# Shaping a nanobody against a bacterial SMI1/KNR4 family protein

The target was a bacterial SMI1/KNR4 family protein.

Target sequence: MFKLRSISPNFFDKCIERKVEIKRFDKLPKLDNTYLLFLTKYQEIEVIPDIFLFGYETALNENKYLECNYAEISRYFWNIGRTGQGDEWFLSKIDNIIFYYDHDAGEYTRAGFKTLEINFSQFIQLALLCQDLEHLLDEGRGLADDIKNIFVNSVNSISCNLFNAYPFKYF

Starting nanobody, numbered sequentially: QVQLQESGGGLVQAGGSLRLSCKASGITVEDYRMTWYRQAPGKERELVALIFGEDFTLTVDSVKGRFTISRDNVQNTVYLEMNNLKPEDTAVYYCNAYDSDLNRHYWGQGTQVTVSS

The two are predicted to dock like this:
Amino acid sequence: MFKLRSISPNFFDKCIERKVEIKRFDKLPKLDNTYLLFLTKYQEIEVIPDIFLFGYETALNENKYLECNYAEISRYFWNIGRTGQGDEWFLSKIDNIIFYYDHDAGEYTRAGFKTLEINFSQFIQLALLCQDLEHLLDEGRGLADDIKNIFVNSVNSISCNLFNAYPFKYF
Amino acid sequence: QVQLQESGGGLVQAGGSLRLSCKASGITVEDYRMTWYRQAPGKERELVALIFGEDFTLTVDSVKGRFTISRDNVQNTVYLEMNNLKPEDTAVYYCNAYDSDLNRHYWGQGTQVTVSS
């Protein structure tokens, strides 16, 4: 229950391949190789409602908007997806760490960014654990304290304090 | 070998100020995401502020407007300027450098900050 999984078989097997793979990367900044593999070979995917990853065309369009309208933010961040509430996930162009933007802070300011302090592969591991928990909840199983503790421990085994840093609490 | 040495902690009255320093060797602070964390007794370590790239900084909401992170690339040192200190700021403060190529964190030994009422 709540086992960490490598993303190579456990995430990519869930993805639908693009009809035509993107082979020219001239429109993309240097980013995390695992994210670029996803972006260029696979279609958009909703791993869970709060972690929706854009496909190539949407990612380009969202990041062109950011570059044109918020260049100081675009210098540091690449928008990789959205939450179910319209907030957004970003990859740092500097060190490939995942950031979250909370639009309650207004239109793109530095103050609205928060970090999970994890890379893209760890972010996917987190998303898969959250998916497992959502499947338990959909089966109508209550969350006993021991199940909650197993989930928290599994999330925090990805990165210290990650359960607290993730903005969407199941309990 | 990477070493981070914090200094500048101590006892201060509420409303007071302290400046923490993190002197680095074995890395160039400009090339790394540098972060201040704190850990109060019985609590988990929490992020306070970070700096990376040319000029990106972030501070958490609980200290926004009171704490400022900065960096001196000539001295290879990161600072945390703490103003209007409150008893709830009492903690051990740690400097951290993140190496994204190795997915590795380097930690200092910490410096105690104690804010009396």

All structures and outcomes here are a model's predictions rather than measurements, and real binding may differ.

## The CDR2 contacts and their neighbours

Design 1 combined R33→E, F56→W and Y98→G. In the starting nanobody, R33 in CDR1 formed salt bridges with target D95 and E117, F56 in CDR2 lay against target Y76, F77 and R110, and Y98 in CDR3 touched target I97. The model judged this design far less likely to bind and could not place it reliably. Putting a carboxylate beside two acidic residues was a plausible cause, although the other substitutions may have contributed.

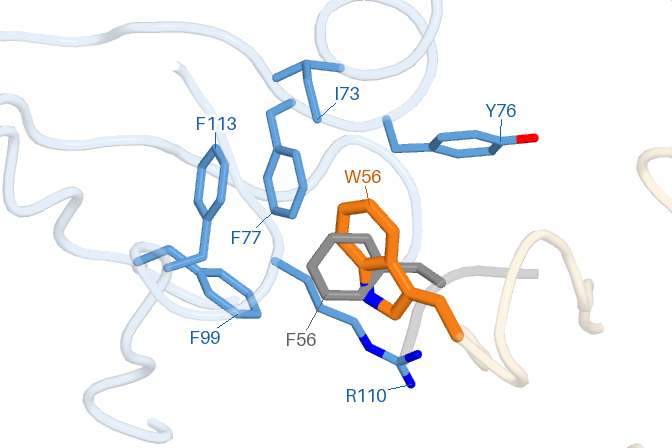
F56→W is shown with the old side chain gray, the new one orange, and target residues including Y76, F77 and R110 blue. The close-ups each come from a single predicted structure, whose polar contacts are dashed; some don't hold up in repeat predictions, and the text doesn't count them.

Design 2 made E54→D, shortening a residue that paired with target R75 and formed a backbone hydrogen bond with target Y76. The predicted chance of binding hardly moved, and the starting nanobody remained the current lead. D54 lost the hydrogen bond but kept the salt bridge, suggesting that either acid could serve.

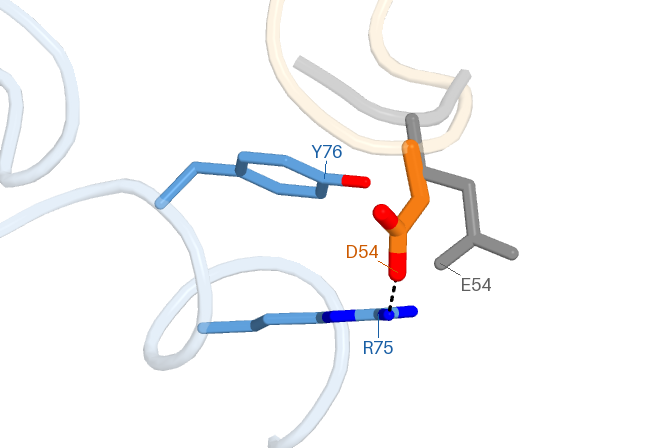
E54→D is shown beside target R75 and Y76.

Design 3 paired F52→Y with Y98→L. F52 sat in a hydrophobic patch formed by target Y76, F77, I94 and F99, while Y98 touched target I97. Binding became far less likely by the model, and no dependable arrangement emerged. Burying a hydroxyl may have been costly, but so might losing the ring at 98.

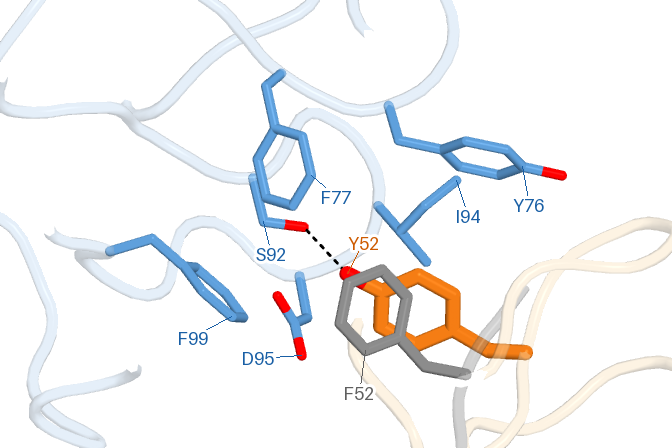
F52→Y is shown among target Y76, F77, I94 and F99.

Design 4 changed the same phenylalanine alone, with F52→L. The model rated it more likely to bind, and it became the current lead. L52 kept target Y76, F77 and I94, while binder F56 gained a backbone hydrogen bond to target Y76 and contact with target F113. The smaller side chain perhaps let the loop settle differently.

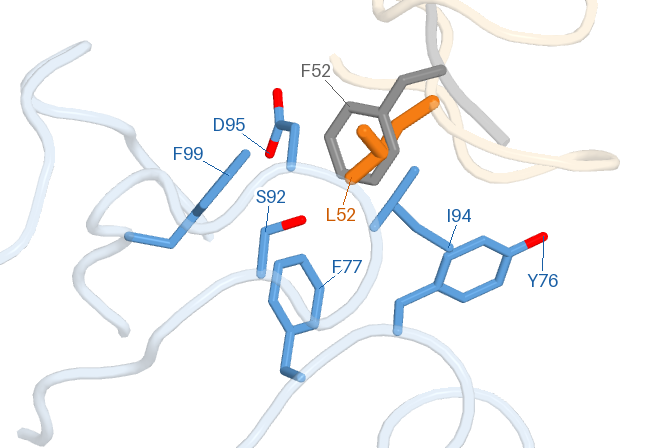
F52→L is shown with target Y76, F77, I94 and F99.

Design 5 introduced G53→L, E54→P and Y98→F. In the current lead, G53 only grazed target Y76 and I94, E54 lightly touched target R75 and Y76, and Y98 rested on target D95 and I97. This combination was predicted to be much less likely to bind. No reliable complex was available to explain why, although replacing a glycine and adding an adjacent proline could have distorted CDR2.

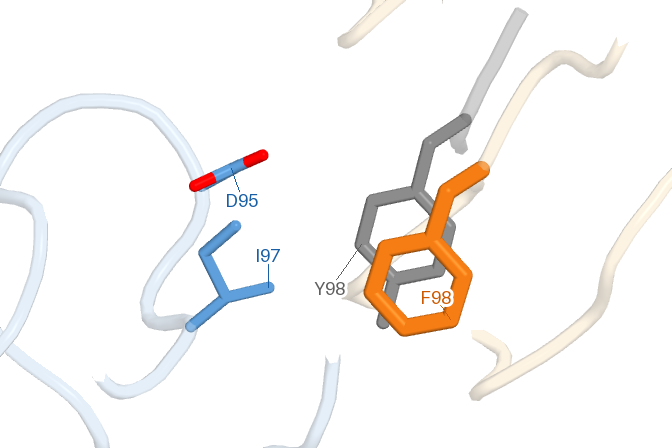
Y98→F is shown next to target D95 and I97.

Design 6 made F56→L, removing a ring that contacted target Y76, F77, R110 and F113. By the model it was about as likely to bind, so the current lead stood. L56 kept the backbone hydrogen bond and all those neighbours except F113, suggesting that an aromatic ring was not essential here.

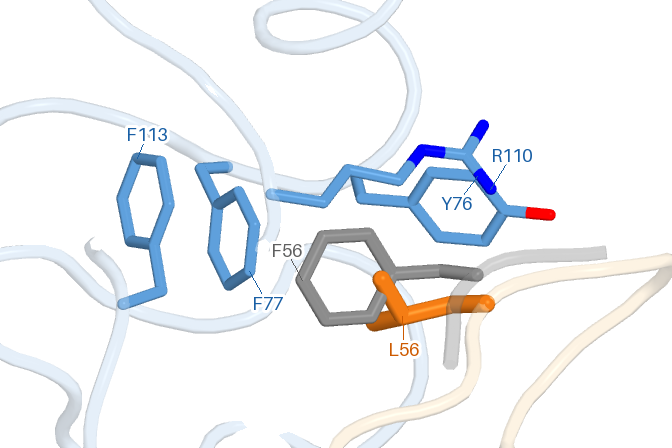
F56→L is shown against target Y76, F77, R110 and F113.

## The acidic edge and the hydrophobic patch

Design 7 carried Y32→R in CDR1 and H105→R in CDR3, where neither original residue touched the target consistently. The predicted likelihood of binding rose, and both substitutions entered the current lead. R105 formed a salt bridge with target E117 and a hydrogen bond to its backbone, while R32 found no steady partner. Binder R33 also gained contact with target I97 and F99, although CDR2 lost some packing. The new charge pair was the likeliest explanation, but it was not tested alone.

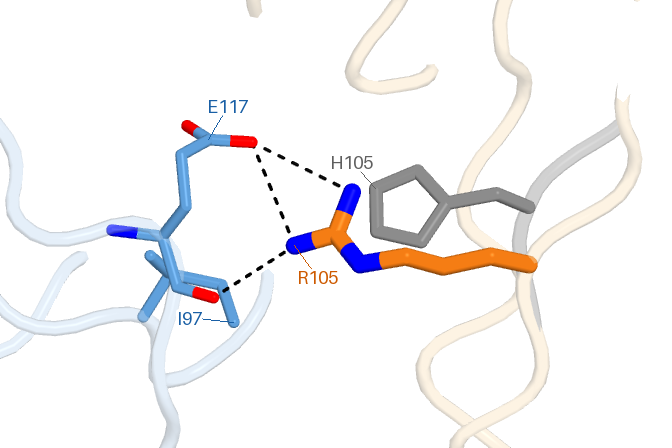
H105→R is shown near target I97 and E117.

Design 8 combined L50→V, L52→M and S100→A. L50 had touched target T115, L52 target I94 and F99, and S100 target D95. The model found this design more likely to bind, making it the current lead. M52 reached target F77 and S92 as well as I94 and F99, V50 made only glancing contact, and A100 stayed against target D95. Flexible methionine may have fitted the patch more fully, though its effect could not be separated from the others.

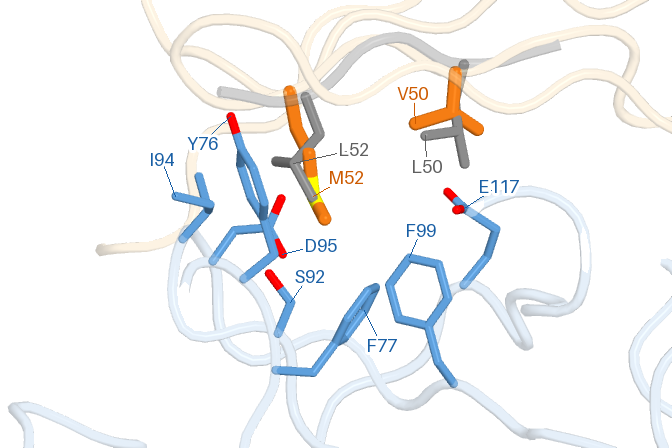
L52→M and L50→V are shown with target F77, S92, I94, F99 and E117.

Design 9 made M52→F, replacing the methionine that spanned target F77, S92, I94 and F99. Modelled binding was essentially unchanged, and M52 was kept. F52 touched target Y76 in place of S92. Both side chains apparently suited the patch in this background, so the earlier gain from leucine did not simply mean that smaller was better.

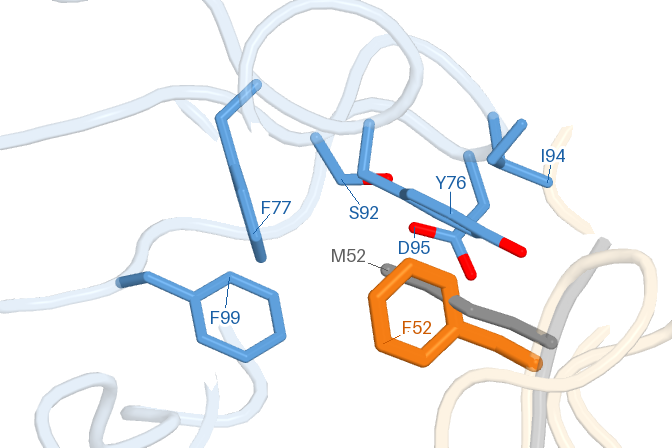
M52→F is shown among target Y76, F77, S92, I94 and F99.

Design 10 joined R33→W with G53→Y. R33 bridged target D95 and E117, hydrogen-bonded to T115 and lay along I97 and F99, whereas binder G53 only brushed the target. The model considered binding far less likely and offered no trustworthy placement. Lost charge pairing, crowding by the new rings, or both could have been responsible.

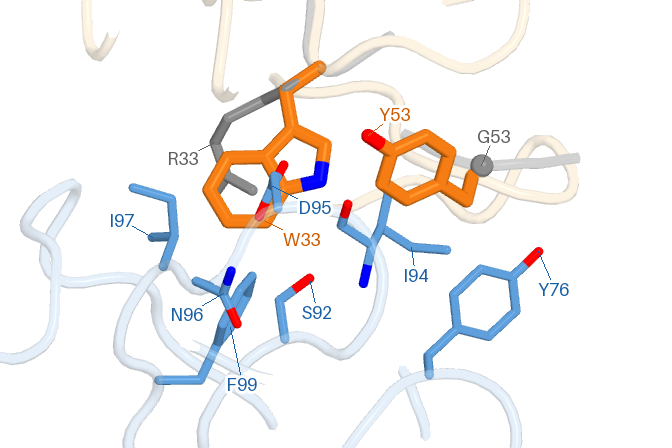
R33→W and G53→Y are laid onto the earlier design's pose, near target Y76, I94, D95 and I97.

Design 11 made M52→I and R105→H. M52 occupied the hydrophobic patch, and R105 paired with target E117. The result was less likely to bind, by the model. I52 touched only target Y76 and F99, and H105 scarcely reached target E117. Branched isoleucine may have fitted poorly, and a mostly neutral histidine was probably a weak replacement for arginine.

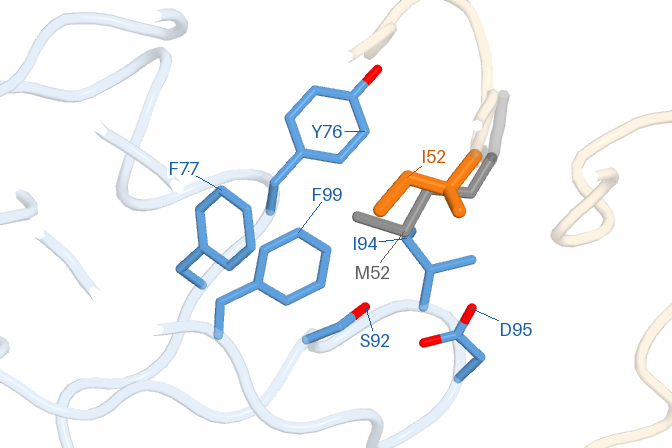
M52→I is shown beside target Y76, F77, S92, I94 and F99.

## The surfaces around target Y76 and D95

Design 12 brought together V29→I, V50→L and F56→I. V29 had no steady contact, V50 skimmed target T115 and E117, and F56 lay against target Y76, F77, F99 and R110. Its predicted chance of binding fell. L50 regained target T115 and I29 remained out of contact, but I56 lost target F77, F99 and the backbone hydrogen bond to Y76. Binder D55 also lost its salt bridge with target R75, suggesting that branching close to the backbone at 56 had unsettled the loop.

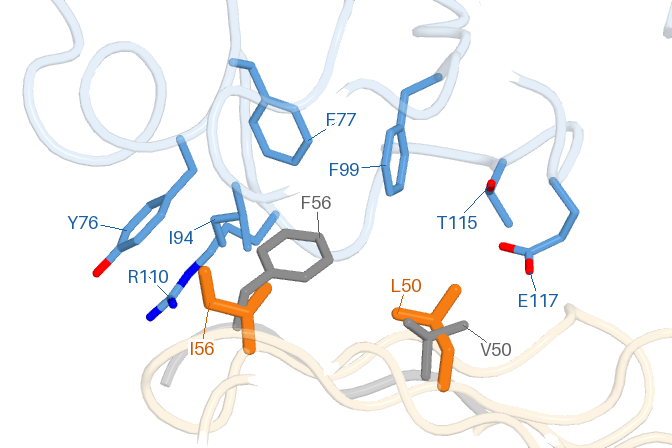
F56→I and V50→L are shown with target Y76, F77, R110 and T115.

Design 13 combined R33→L, V50→R and N103→Q. R33 held target D95 and E117, V50 made little contact, and N103 grazed target N119 and Q122. Binding was far less likely according to the model. The nanobody shifted, and its M52 lost target F77, S92 and F99. L33 touched target I94 and D95, and Q103 had no steady partner. Although R50 paired with target D95, an arginine there apparently could not replace the one at 33.

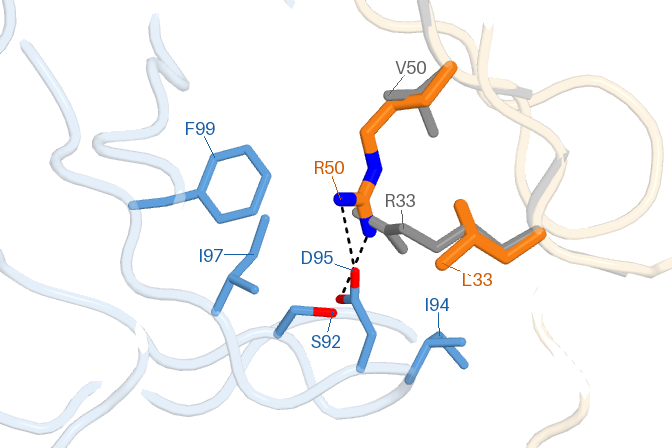
R33→L and V50→R are shown near target I94, D95 and F99, with the old binder laid onto the new pose.

Design 14 paired F56→M with A100→L. F56 contacted target Y76, F77, F99 and R110, while A100 touched target D95. The model rated the pair less likely to bind. L100 still met target D95, but M56 lost target F99 and the backbone hydrogen bond, and binder M52 lost target F77 and S92. Either substitution might have loosened the packing of CDR2.

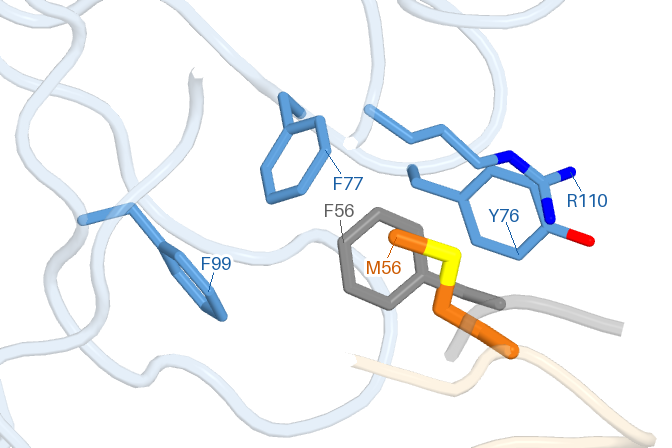
F56→M is shown against target Y76, F77, F99 and R110.

Design 15 made R33→S alone, removing the side chain that linked target D95, T115 and E117. The predicted likelihood of binding dropped sharply. S33 still hydrogen-bonded to target D95, but both salt bridges and the contacts with target I97, F99 and T115 were gone. This isolated the importance of R33, which probably lay in both its charge and its reach.

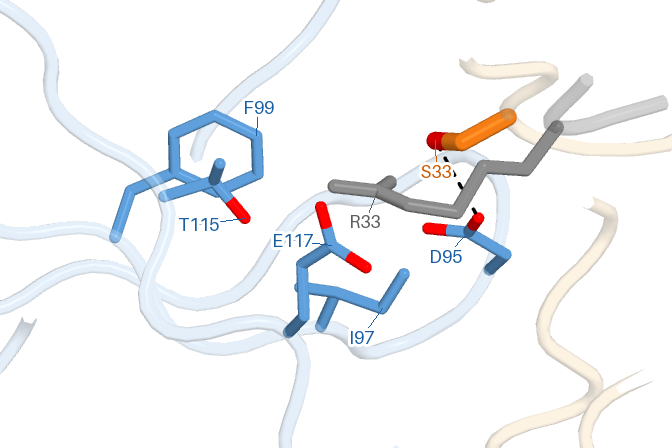
R33→S is shown with target D95, I97, F99, T115 and E117.

Design 16 carried E54→L and F56→Y. E54 paired with target R75, F56 lay against target Y76, F77, F99 and R110, and both made backbone hydrogen bonds to target Y76. By the model, this design was less likely to bind. L54 touched target R75, Y76 and I94, but the salt bridge and both hydrogen bonds disappeared, and Y56 lost target F99. The new nonpolar contact seemingly did not repay those losses.

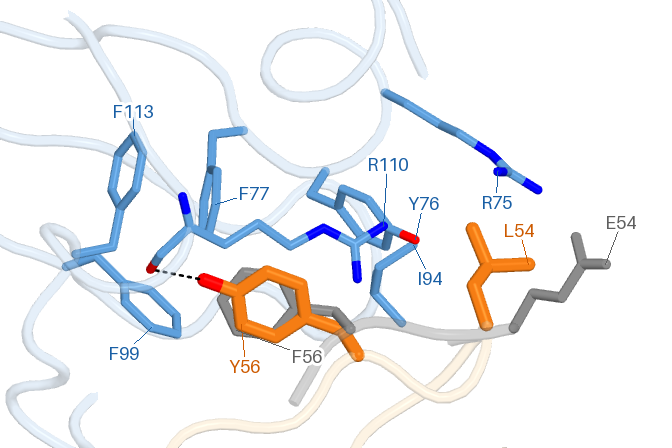
F56→Y and E54→L are shown near target R75, Y76, F77 and R110.

## The whole interface

Design 8 was the best overall and was predicted to be far more likely to bind than the starting nanobody. It carried Y32→R, L50→V, F52→M, S100→A and H105→R, and its interface was modelled with confidence.

Final sequence: QVQLQESGGGLVQAGGSLRLSCKASGITVEDRRMTWYRQAPGKERELVAVIMGEDFTLTVDSVKGRFTISRDNVQNTVYLEMNNLKPEDTAVYYCNAYDADLNRRYWGQGTQVTVSS

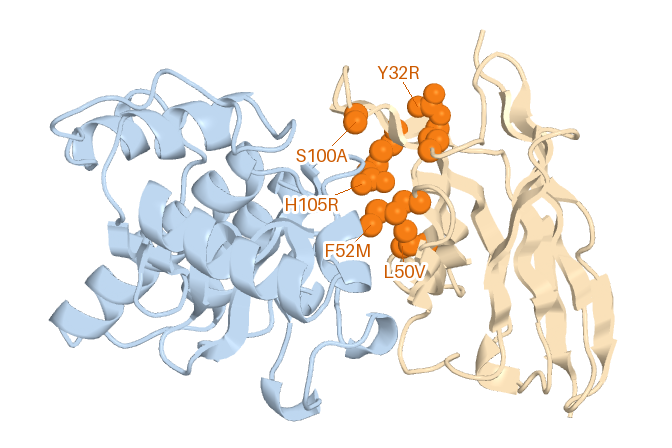
The final complex is shown with the target pale blue, the binder pale orange, and side chains that differ from the start as orange spheres.

The predictions favored a hydrophobic centre flanked by complementary charges. On the acidic side, binder R33 engaged target D95 and E117, and every design that replaced it fared far worse. Binder R105 and Y37 also held target E117, while Y98 covered target D95 and I97. Designs lacking Y98 did poorly, though all carried other substitutions.

At the centre, methionine or phenylalanine at binder position 52 suited target F77, I94 and F99. Position 56 accepted phenylalanine or, in an earlier background, leucine, both of which kept the backbone hydrogen bond to target Y76. On the basic side, an acid at binder position 54 met target R75, and binder D55, which was never varied, paired with target R75 and R110.

The predictions argued most clearly against removing R33. With less certainty, because the substitutions came in groups, they also disfavored tyrosine or isoleucine at 52, bulky replacements for G53, loss of the acid at 54, and isoleucine, methionine or tyrosine at 56.